Biochemist: The target is Programmed cell death protein 5: MADDELEAIRAKRMAELQQQMGGGEASQHREQQEEMKRRESEMKNQMLSQILDQQARARLNSIALVKPEKAKMVEGMLIQMASKGQLGGKIGDAQLVSMV

The starting antibody Fv, numbered sequentially along each chain, is: VH: QVQLTESGPGLVAPSQSLSITCTVSGFSLTSQNVHWVRQPPGKGLEWLVVIWAKGIIMYNSALKSRLSISKDNSKSQVFLKMNSLQTDDTAMYYCARGEAMEYWGQGTTLTVSS VL: DIELTQSPATLSVTPGDSVSLSCRASQSVSEDFHWYQQKSHESPRLLIKYISKLESGIPSRFSGSGSGTDFTLSINSVETEDFGMYFCQQEYYGIATFGGGTKLEIK

Structure prediction before any mutation:
């Protein structure tokens, strides 16, 4: 098969995929990506609920609504500290505020 | 001199519960993470659960409804319980220590059979 | 959970050959990525931790590399004691998974 013919077939398929991404197949790929992000969020929340008490968890959720990048940074720091054994117990609301 | 030793019932009937114990020496459970990993005969390794030094617990998502882990730091023991056993739970069960599982026990065999 | 796919499933070699074992993740993973060896009738043994750090007591003919989704364990000049199973393992948010393993066997 000639390389030019193969490239034309591939280019046509890429164009068809781009068109369909606003339709059925793009919707299925988006659903798969959303499911993977939901599972990641569930794992993260399972860990954070063991790091933060209820009040601190609620505050972090409130921060995430207004300043999502700040919340992400604090979450990452908490998880890293926990993995290194640098937390003596659950983080309370006052301790969380001091970290923001 | 780090040692981990698994002990369990060996043979259990389907639908019953497994209780196995990891007894450790040469380190403190307050300073190290402990994992449970199983291996069905002739198959690969399946991670089950970890309990961190400070008590954080993370379970294998597919098995978490049937698993529980706890530890007694003063007795140097980690406990694994698994409910609703089926024949495909037949495996060698290991406990392992560390963030990268640097130390492993020799394993204990569980057979689930009627 | 993140899936790890190891290839090939079986690798048949002669002692003295150099080989590479592949592990591919279903999504990007962190540096918490490790390699284990398991010989017949033995517990797994850690070889390489954090992608490329050789564990104490492991011969220097073993090395690890990779990033993102593609990871490699290399054995330079395989010796007879190297035959057995090799597993990759990753951790993400405290949840670990193992690859299915590669069997290294004598040709």
């Amino acid at each position: 098969m000639a390389d030019d013919e193969l490239e034309a077939i591939r280019a046509k398929r890429m164009a068809e995929l781009q068109q369909q991404m606003g339709g059925g197949e793009a919707s299925q790929h988006r659903e798969q990506q959303e499911e993977m992000k939901r599972r990641e969020s569930e794992m993260k929340n399972q860990m954070l609920s063991q790091i933060l008490d209820q009040q601190a968890r609620a505050r972090l959720n409130s921060i995430a609504l207004v300043k999502p990048e700040k919340a992400k940074m604090v979450e990452g720091m908490l998880i890293q500290m926990a993995s290194k054994g640098q937390l003596g117990g659950k983080i309370g609301d006052a301790q969380l505020v001091s970290m923001v | 001199q780090v040692q981990l030793t698994e002990s369990g019932p060996g043979l259990v009937a389907p639908s019953q519960s497994l209780s196995i114990t990891c007894t450790v020496s040469g380190f403190s459970l307050t300073s190290q993470n402990v994992h449970w990993v199983r291996q069905p005969p002739g198959k690969g390794l399946e991670w089950l659960v970890v309990i961190w030094a400070k008590g954080i617990i993370m379970y294998n998502s597919a098995l978490k409804s049937r698993l529980s882990i706890s530890k007694d730091n003063s007795k140097s023991q980690v406990f694994l319980k698994m409910n609703s056993l089926q024949t495909d739970d037949t495996a060698m069960y290991y406990c392992a220590r560390g963030e990268a599982m640097e130390y492993w026990g020799q394993g204990t065999t569980l057979t689930v059979s009627s | 959970d993140i899936e790890l796919t190891q290839s090939p499933a079986t690798l048949s070699v002669t002692p003295g050959d150099s080989v590479s074992l592949s592990c591919r993740a279903s999504q990007s993973v962190s540096e918490d990525f490790h390699w284990y060896q398991q010989k017949s009738h033995e517990s797994p043994r850690l070889l390489i931790k954090y992608i490329s750090k050789l564990e104490s007591g492991i011969p220097s003919r073993f090395s690890g590399s990779g990033s993102g989704t593609d990871f490699t364990l290399s054995i330079n000049s395989v010796e007879t004691e190297d035959f057995g199973m090799y597993f990759c393992q990753q951790e993400y948010y405290g949840i670990a998974t193992f690859g299915g393993g590669t069997k290294l066997e004598i040709k």

Structural biologist: Every structure and effect on binding here is computed from a model of the interface, and none is measured.

Biochemist: Does changing light-chain glycine 94 to isoleucine give a tighter or looser binder than the starting design?

Structural biologist: Much looser, by prediction. Gly94, in CDR-L3, only grazes target Met47, and the variant cannot be placed reliably. A branched side chain may strain this loop, so we keep glycine.

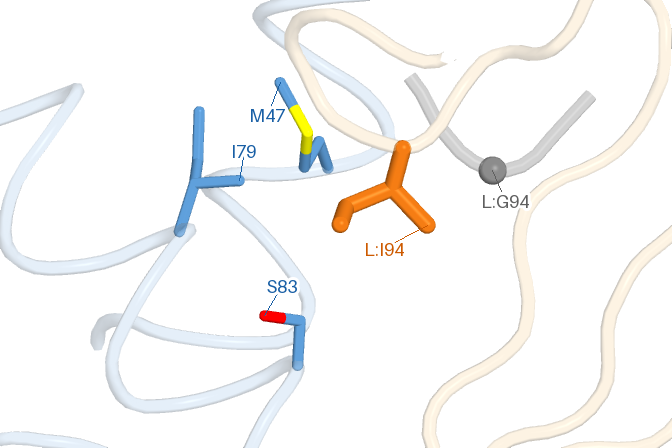
Light-chain glycine 94 to isoleucine near target Met47, Ile79 and Ser83, with the old side chain gray, the new orange and target residues blue. Throughout, dashed lines are the polar contacts of just the one model drawn; a bond that most other predictions lack is treated as absent in the text.

Biochemist: How does heavy-chain isoleucine 56 to leucine compare?

Structural biologist: It is predicted to fall short. Ile56, in CDR-H2, rests against target Gln50, while leucine yields no dependable pose. Both are hydrophobic and equal in size, so shape may matter. Isoleucine stays.

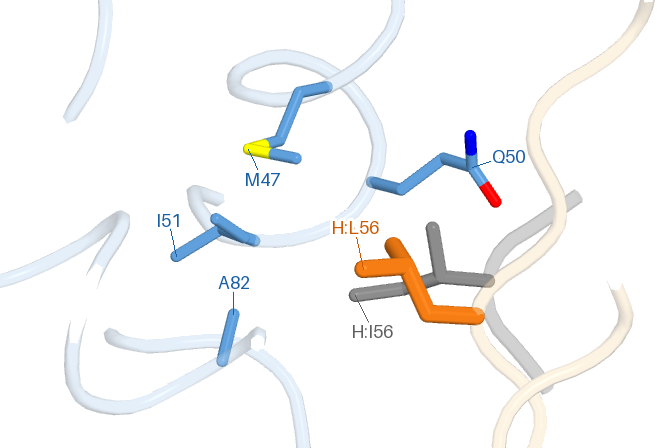
Heavy-chain isoleucine 56 to leucine near target Met47, Gln50, Ile51 and Ala82.

Biochemist: Is heavy-chain isoleucine 57 to phenylalanine, with tyrosine 59 to arginine, worth it?

Structural biologist: Probably not; binding is predicted to fall. Ile57 hydrogen-bonds to target Gln50 through its backbone, and Tyr59 skims target Gln46. The variant's placement is uncertain, leaving the loss unexplained. Neither change is kept.

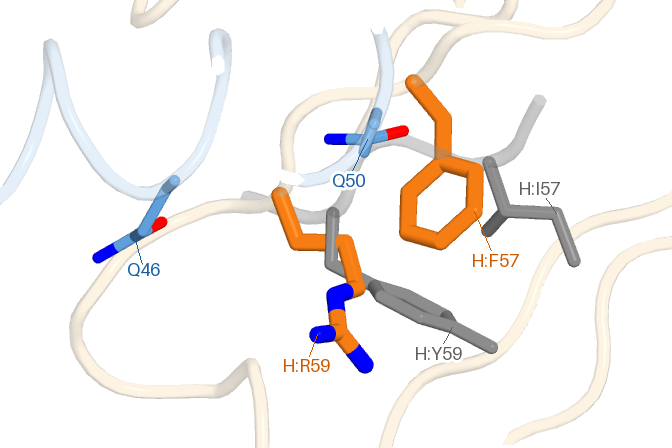
Heavy-chain isoleucine 57 to phenylalanine and tyrosine 59 to arginine near target Gln46 and Gln50.

Biochemist: What would heavy-chain tryptophan 52 to methionine, with light-chain glutamine 27 to valine, do to binding?

Structural biologist: The prediction is that they strengthen it. Trp52 covers target Met47, Ala82 and Ser83, while the slimmer methionine keeps only Met47. Val27 packs against target Met36, which glutamine hardly reaches. Heavy-chain Asn33 also gains a hydrogen bond to the target's Ser83 backbone, and heavy-chain Ile56 reaches target Ile51. Either change could be responsible, and both enter the working design.

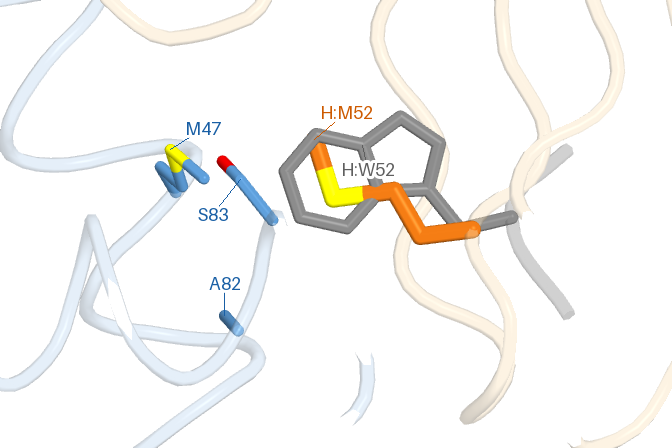
Heavy-chain tryptophan 52 to methionine near target Met47, Ala82 and Ser83.

Biochemist: How would the working design fare with heavy-chain isoleucine 56 to leucine and glutamate 99 to valine?

Structural biologist: Far worse, the model suggests. Leu56 keeps target Gln50 but trades Ile51 and Ala82 for Met47. Glu99, in CDR-H3, brushes target Ser83 and Lys84, and valine brushes only Ser83. Losing a negative charge near that lysine may add to leucine's cost. Both are dropped.

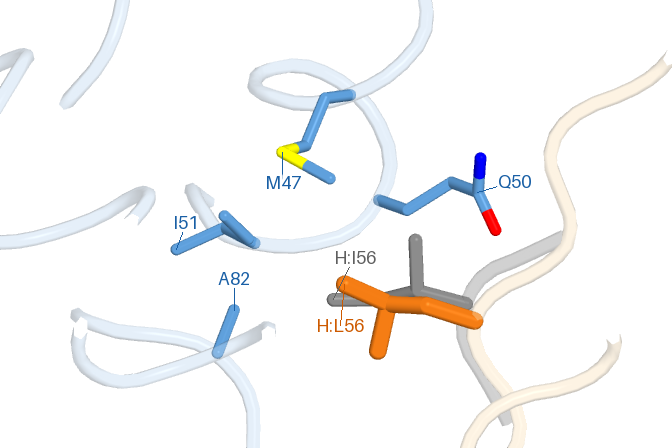
Heavy-chain isoleucine 56 to leucine near target Met47, Gln50, Ile51 and Ala82.

Biochemist: Is light-chain tyrosine 93 to asparagine, with isoleucine 95 to valine, favorable or unfavorable?

Structural biologist: Strongly unfavorable in the prediction. Tyr93 hydrogen-bonds to target Glu40 and lies against Glu40, Met43, Lys44 and Ile79, while Ile95 touches target Met43. No trustworthy pose remains. I suspect the loss of the ring, though the changes come together, and we keep neither.

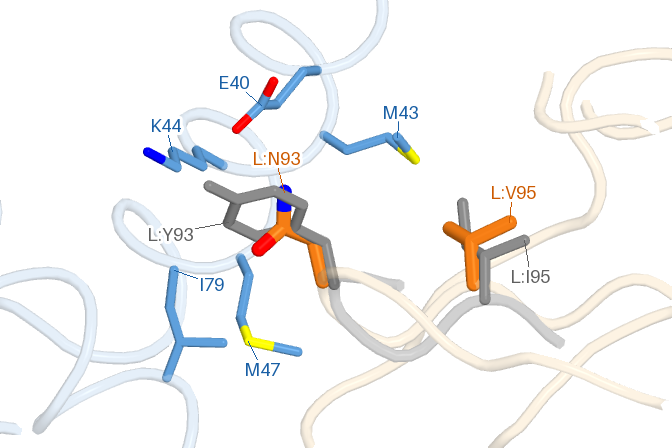
Light-chain tyrosine 93 to asparagine and isoleucine 95 to valine near target Glu40, Met43, Lys44 and Ile79.

Biochemist: Tighter or looser with heavy-chain methionine 58 to valine and glutamate 99 to tyrosine?

Structural biologist: Looser, as modelled. Val58 keeps target Met47 and swaps Gln46 for Met43. Tyr99 packs against target Ser83 and Lys84 and hydrogen-bonds to the Lys84 backbone. But light-chain Tyr92 and Tyr93 lose target Met43, and heavy-chain Ile56 loses target Ile51, which may outweigh the gains. The working design stands.

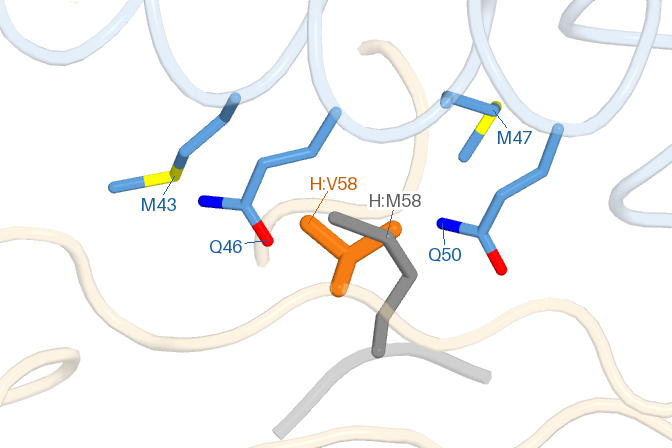
Heavy-chain methionine 58 to valine near target Met43, Gln46, Met47 and Gln50.

Biochemist: How does heavy-chain glycine 55 to serine, with light-chain tyrosine 93 to histidine, compare?

Structural biologist: Its predicted binding falls well short. Gly55 has only a glancing contact with target Gln50, and the variant has no reliable pose. Histidine probably cannot span from target Glu40 to Ile79 as tyrosine does, although serine could also disturb its own loop. We discard both.

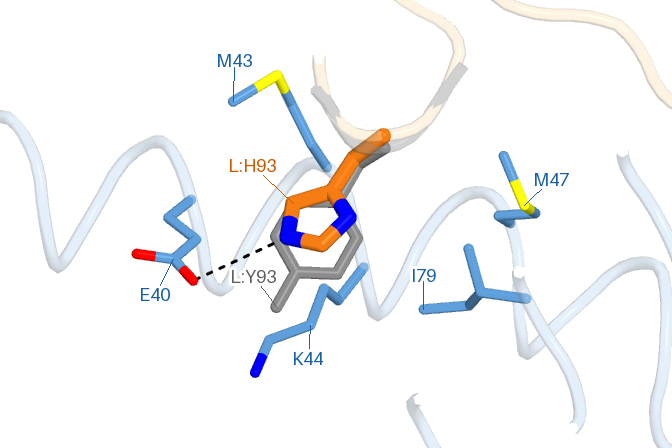
Light-chain tyrosine 93 to histidine near target Glu40, Met43, Lys44 and Ile79.

Biochemist: Is light-chain tyrosine 92 to valine, with glycine 94 to methionine, worth making?

Structural biologist: Not for binding; little difference is expected. Val92 keeps target Met43 but gives up tyrosine's hydrogen bond and packing with Glu40. Met94 settles against target Met47 as heavy-chain Met52 leaves it, so gains and losses may cancel. Position 94 apparently tolerates a flexible, unbranched side chain here, but neither change is adopted.

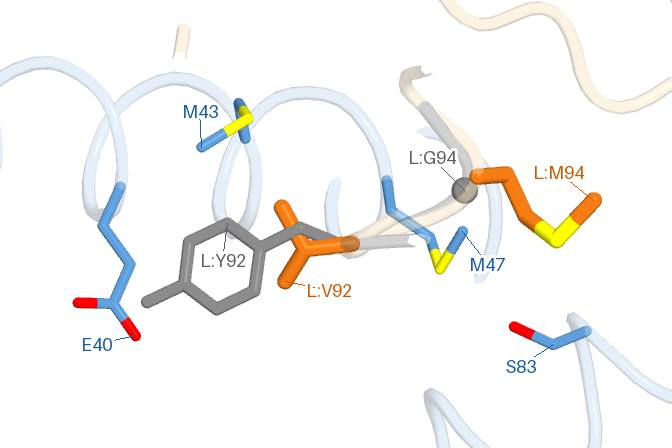
Light-chain tyrosine 92 to valine and glycine 94 to methionine near target Glu40, Met43 and Met47.

Biochemist: What do you expect from light-chain aspartate 32 to tryptophan?

Structural biologist: Stronger binding, by prediction. Asp32, in CDR-L1, has no lasting contact, whereas tryptophan lies against target Ser83 and Lys84. Its broad ring plausibly suits the lysine's long hydrocarbon stem. Heavy-chain Met52 also gains target Ser83. Trp32 joins the working design.

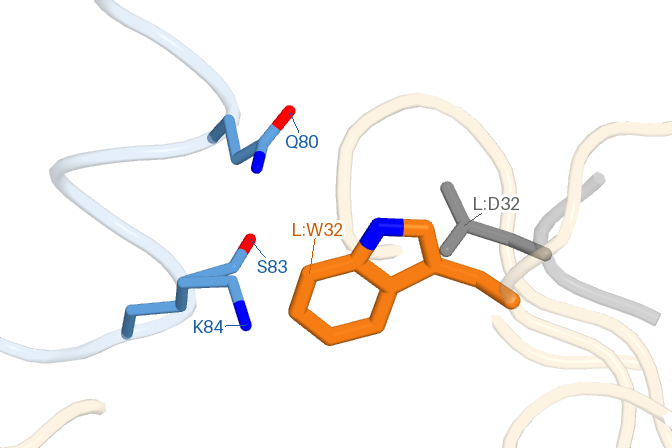
Light-chain aspartate 32 to tryptophan near target Gln80, Ser83 and Lys84.

Biochemist: How would it fare with light-chain serine 28 to glycine and glycine 94 to tryptophan?

Structural biologist: Much worse, according to the model. Ser28 makes no regular contact, Gly94 just skims target Met47, and the variant finds no convincing pose. A rigid, bulky ring may not fit where methionine can bend. Neither is retained.

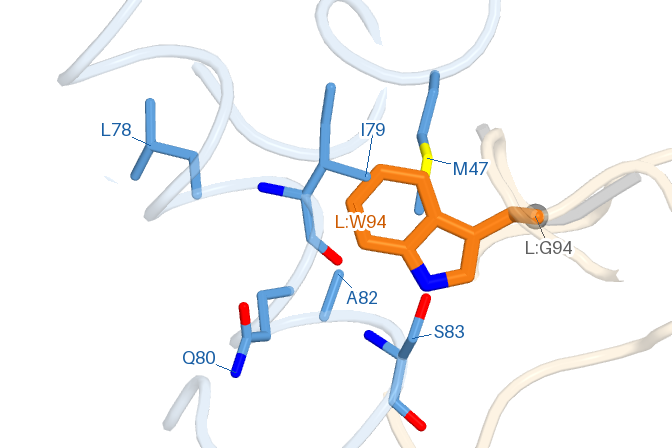
Light-chain glycine 94 to tryptophan, with the variant laid onto the earlier design's pose, near target Met47, Ile79 and Ser83.

Biochemist: Is returning light-chain valine 27 to glutamine favorable or unfavorable?

Structural biologist: It is computed to be very unfavorable. Glutamine leaves target Met36 and only grazes Glu40 and Met43. Light-chain Tyr92 loses target Glu40, and light-chain Trp32 trades target Lys84 for Gln80. This isolates Val27, whose hydrophobic contact seems to steady the light chain. It stays.

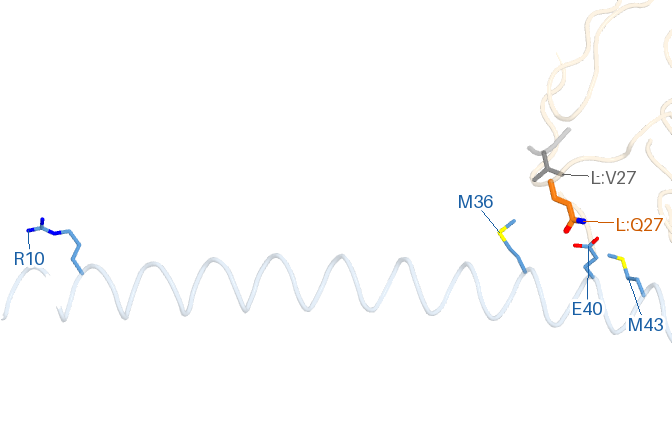
Light-chain valine 27 to glutamine near target Met36, Glu40 and Met43.

Biochemist: Tighter or looser with heavy-chain methionine 52 to phenylalanine?

Structural biologist: Far looser, in the prediction. Both side chains touch target Met47, Ala82 and Ser83, though light-chain Trp32 loses target Lys84. The contacts hardly explain so large a drop; perhaps a rigid ring adapts less well. We keep methionine.

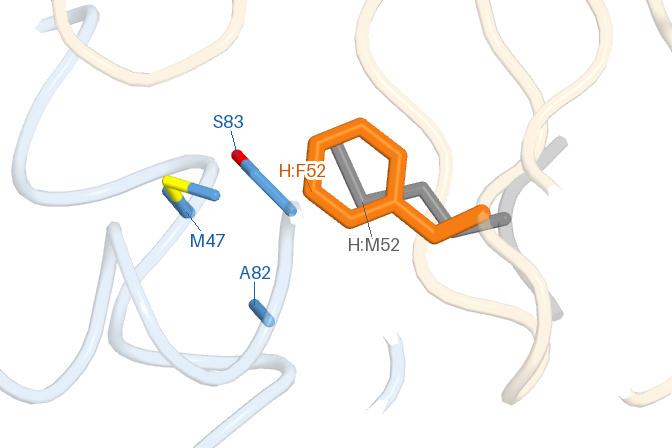
Heavy-chain methionine 52 to phenylalanine near target Met47, Ala82 and Ser83.

Biochemist: How does heavy-chain lysine 54 to alanine, with light-chain isoleucine 95 to valine, compare?

Structural biologist: It is predicted to outperform the working design. Lys54 touches target Leu87; alanine keeps that, adds Gly89 and forms a backbone-to-backbone hydrogen bond with Leu87. Heavy-chain Ala53 gains target Gly85, so a small side chain may let the loops approach. Val95 still contacts target Met43. Both carry forward, their shares unresolved.

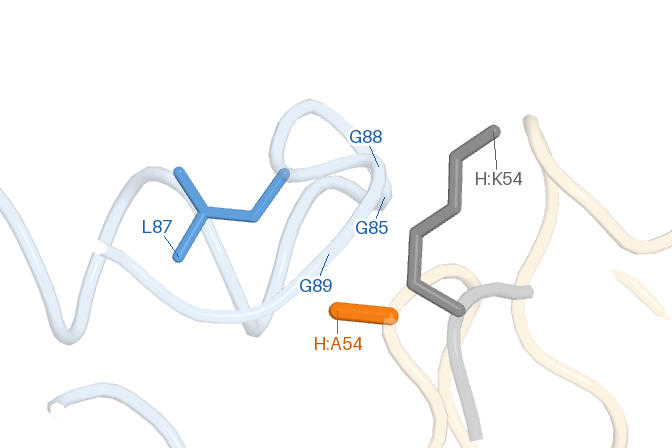
Heavy-chain lysine 54 to alanine near target Gly85, Leu87, Gly88 and Gly89.

Biochemist: Is heavy-chain asparagine 33 to arginine, with glutamate 99 to lysine, worth it?

Structural biologist: Probably not; a steep fall is predicted. Asn33, in CDR-H1, hydrogen-bonds to the target backbone at Ala82 and Ser83, and arginine keeps only Ser83. Lys99 still packs against target Lys84 and adds a bond to its backbone, but extra positive charge there may repel. Heavy-chain Met52 also loses target Ala82 and Ser83. Both are dropped.

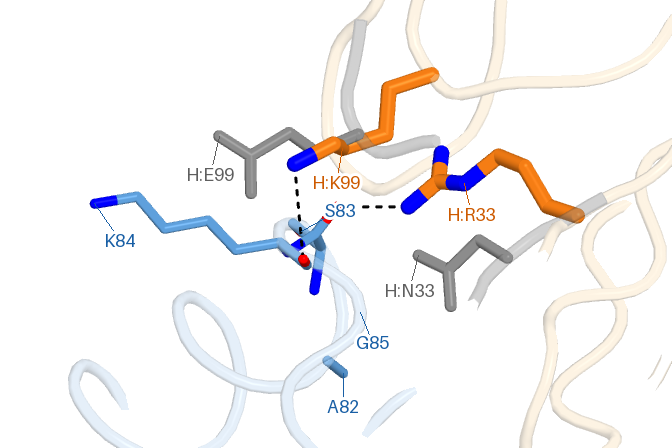
Heavy-chain asparagine 33 to arginine and glutamate 99 to lysine near target Ala82, Ser83 and Lys84.

Biochemist: What would heavy-chain isoleucine 56 to phenylalanine, with light-chain tyrosine 92 to asparagine, do?

Structural biologist: They are expected to strengthen binding. Phe56 keeps target Gln50 and Ile51 and adds Ala82, Leu87, Gly89 and Lys90, apparently bridging helix and loop as leucine does not. Asn92 gives up tyrosine's hydrogen bond to target Glu40. Heavy-chain Ala54 loses target Leu87 but gains Gly88, and light-chain Glu91 hydrogen-bonds to target Ser83. The ring is the likelier cause, though it is not isolated. Both enter the working design.

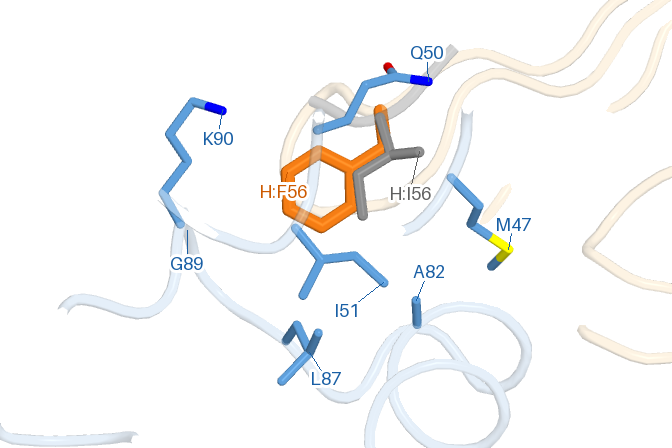
Heavy-chain isoleucine 56 to phenylalanine near target Gln50, Ile51, Ala82, Leu87, Gly89 and Lys90.

Biochemist: How would it fare with heavy-chain asparagine 33 to threonine?

Structural biologist: Worse, as computed. Threonine retains the bond to the target's Ser83 backbone but not Ala82, and heavy-chain Ala53 and Ala54 slip off the target's loop glycines. Asparagine's amide seems better shaped to bridge the two, so it remains.

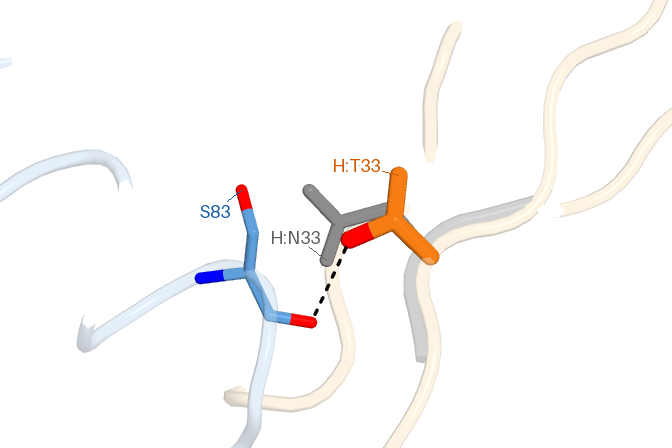
Heavy-chain asparagine 33 to threonine near target Ser83, with the old binder laid onto the new pose.

Biochemist: Is heavy-chain methionine 52 to tryptophan, with light-chain glutamate 91 to alanine, favorable or unfavorable?

Structural biologist: Markedly unfavorable, by prediction. Trp52 adds target Ser83 to Met47 and Ala82, but Ala91 cannot make glutamate's hydrogen bond to Ser83. Heavy-chain Asn33, Ala54 and Phe56 lose target Ala82, Gly89 and Leu87, respectively. Crowding by the ring and the missing bond could both contribute, and neither change is kept.

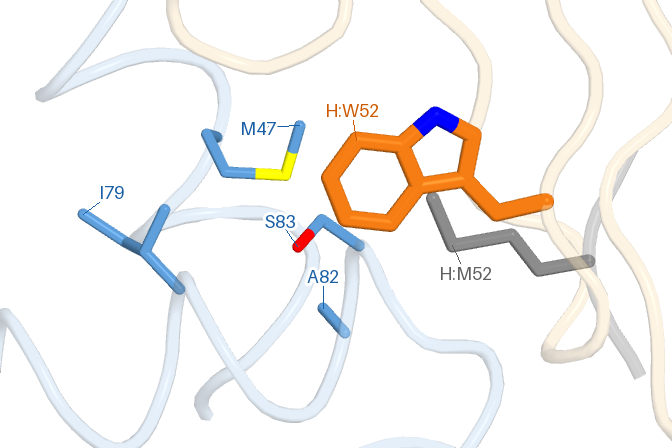
Heavy-chain methionine 52 to tryptophan near target Met47, Ile79, Ala82 and Ser83.

Biochemist: Which design is best overall?

Structural biologist: The one with heavy-chain Met52, Ala54 and Phe56 and light-chain Val27, Trp32, Asn92 and Val95. It has a confidently modelled interface and is predicted to bind far better than the start: VH: QVQLTESGPGLVAPSQSLSITCTVSGFSLTSQNVHWVRQPPGKGLEWLVVIMAAGFIMYNSALKSRLSISKDNSKSQVFLKMNSLQTDDTAMYYCARGEAMEYWGQGTTLTVSS VL: DIELTQSPATLSVTPGDSVSLSCRASVSVSEWFHWYQQKSHESPRLLIKYISKLESGIPSRFSGSGSGTDFTLSINSVETEDFGMYFCQQENYGVATFGGGTKLEIK

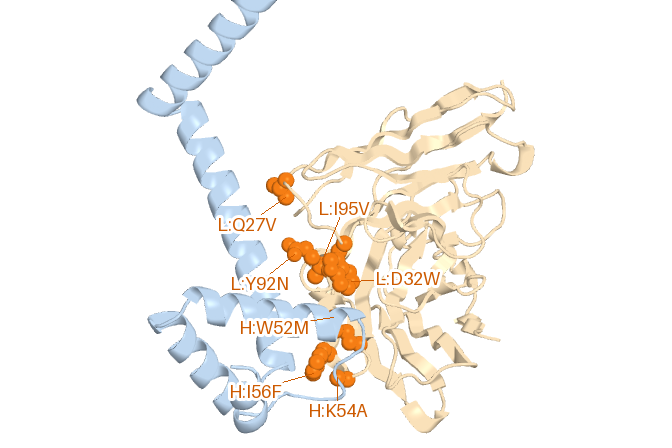
The final complex, with the target pale blue, the binder pale orange and side chains that differ from the start as orange spheres.

Biochemist: So what does this target want from a binder?

Structural biologist: The predictions favor hydrophobic cover for its exposed methionines: light-chain Val27 on Met36, light-chain Val95 on Met43, and flexible heavy-chain Met52 and Met58 on Met47. They favor rings at light-chain Tyr93, spanning target Glu40 to Ile79, at light-chain Trp32, beside target Lys84, and probably at heavy-chain Phe56, between target Ile51 and Leu87. A small heavy-chain residue 54 appears to suit the target's glycine-rich loop, while heavy-chain Asn33 and light-chain Glu91 supply hydrogen bonds around target Ser83.

On the heavy chain, they disfavor rings at 52, leucine at 56 and replacing Asn33. Replacing Glu99 also looks costly, though that evidence comes only from paired changes. On the light chain, they disfavor glutamine at 27 and isoleucine at 94, and probably tryptophan at 94 or smaller polar residues at 93.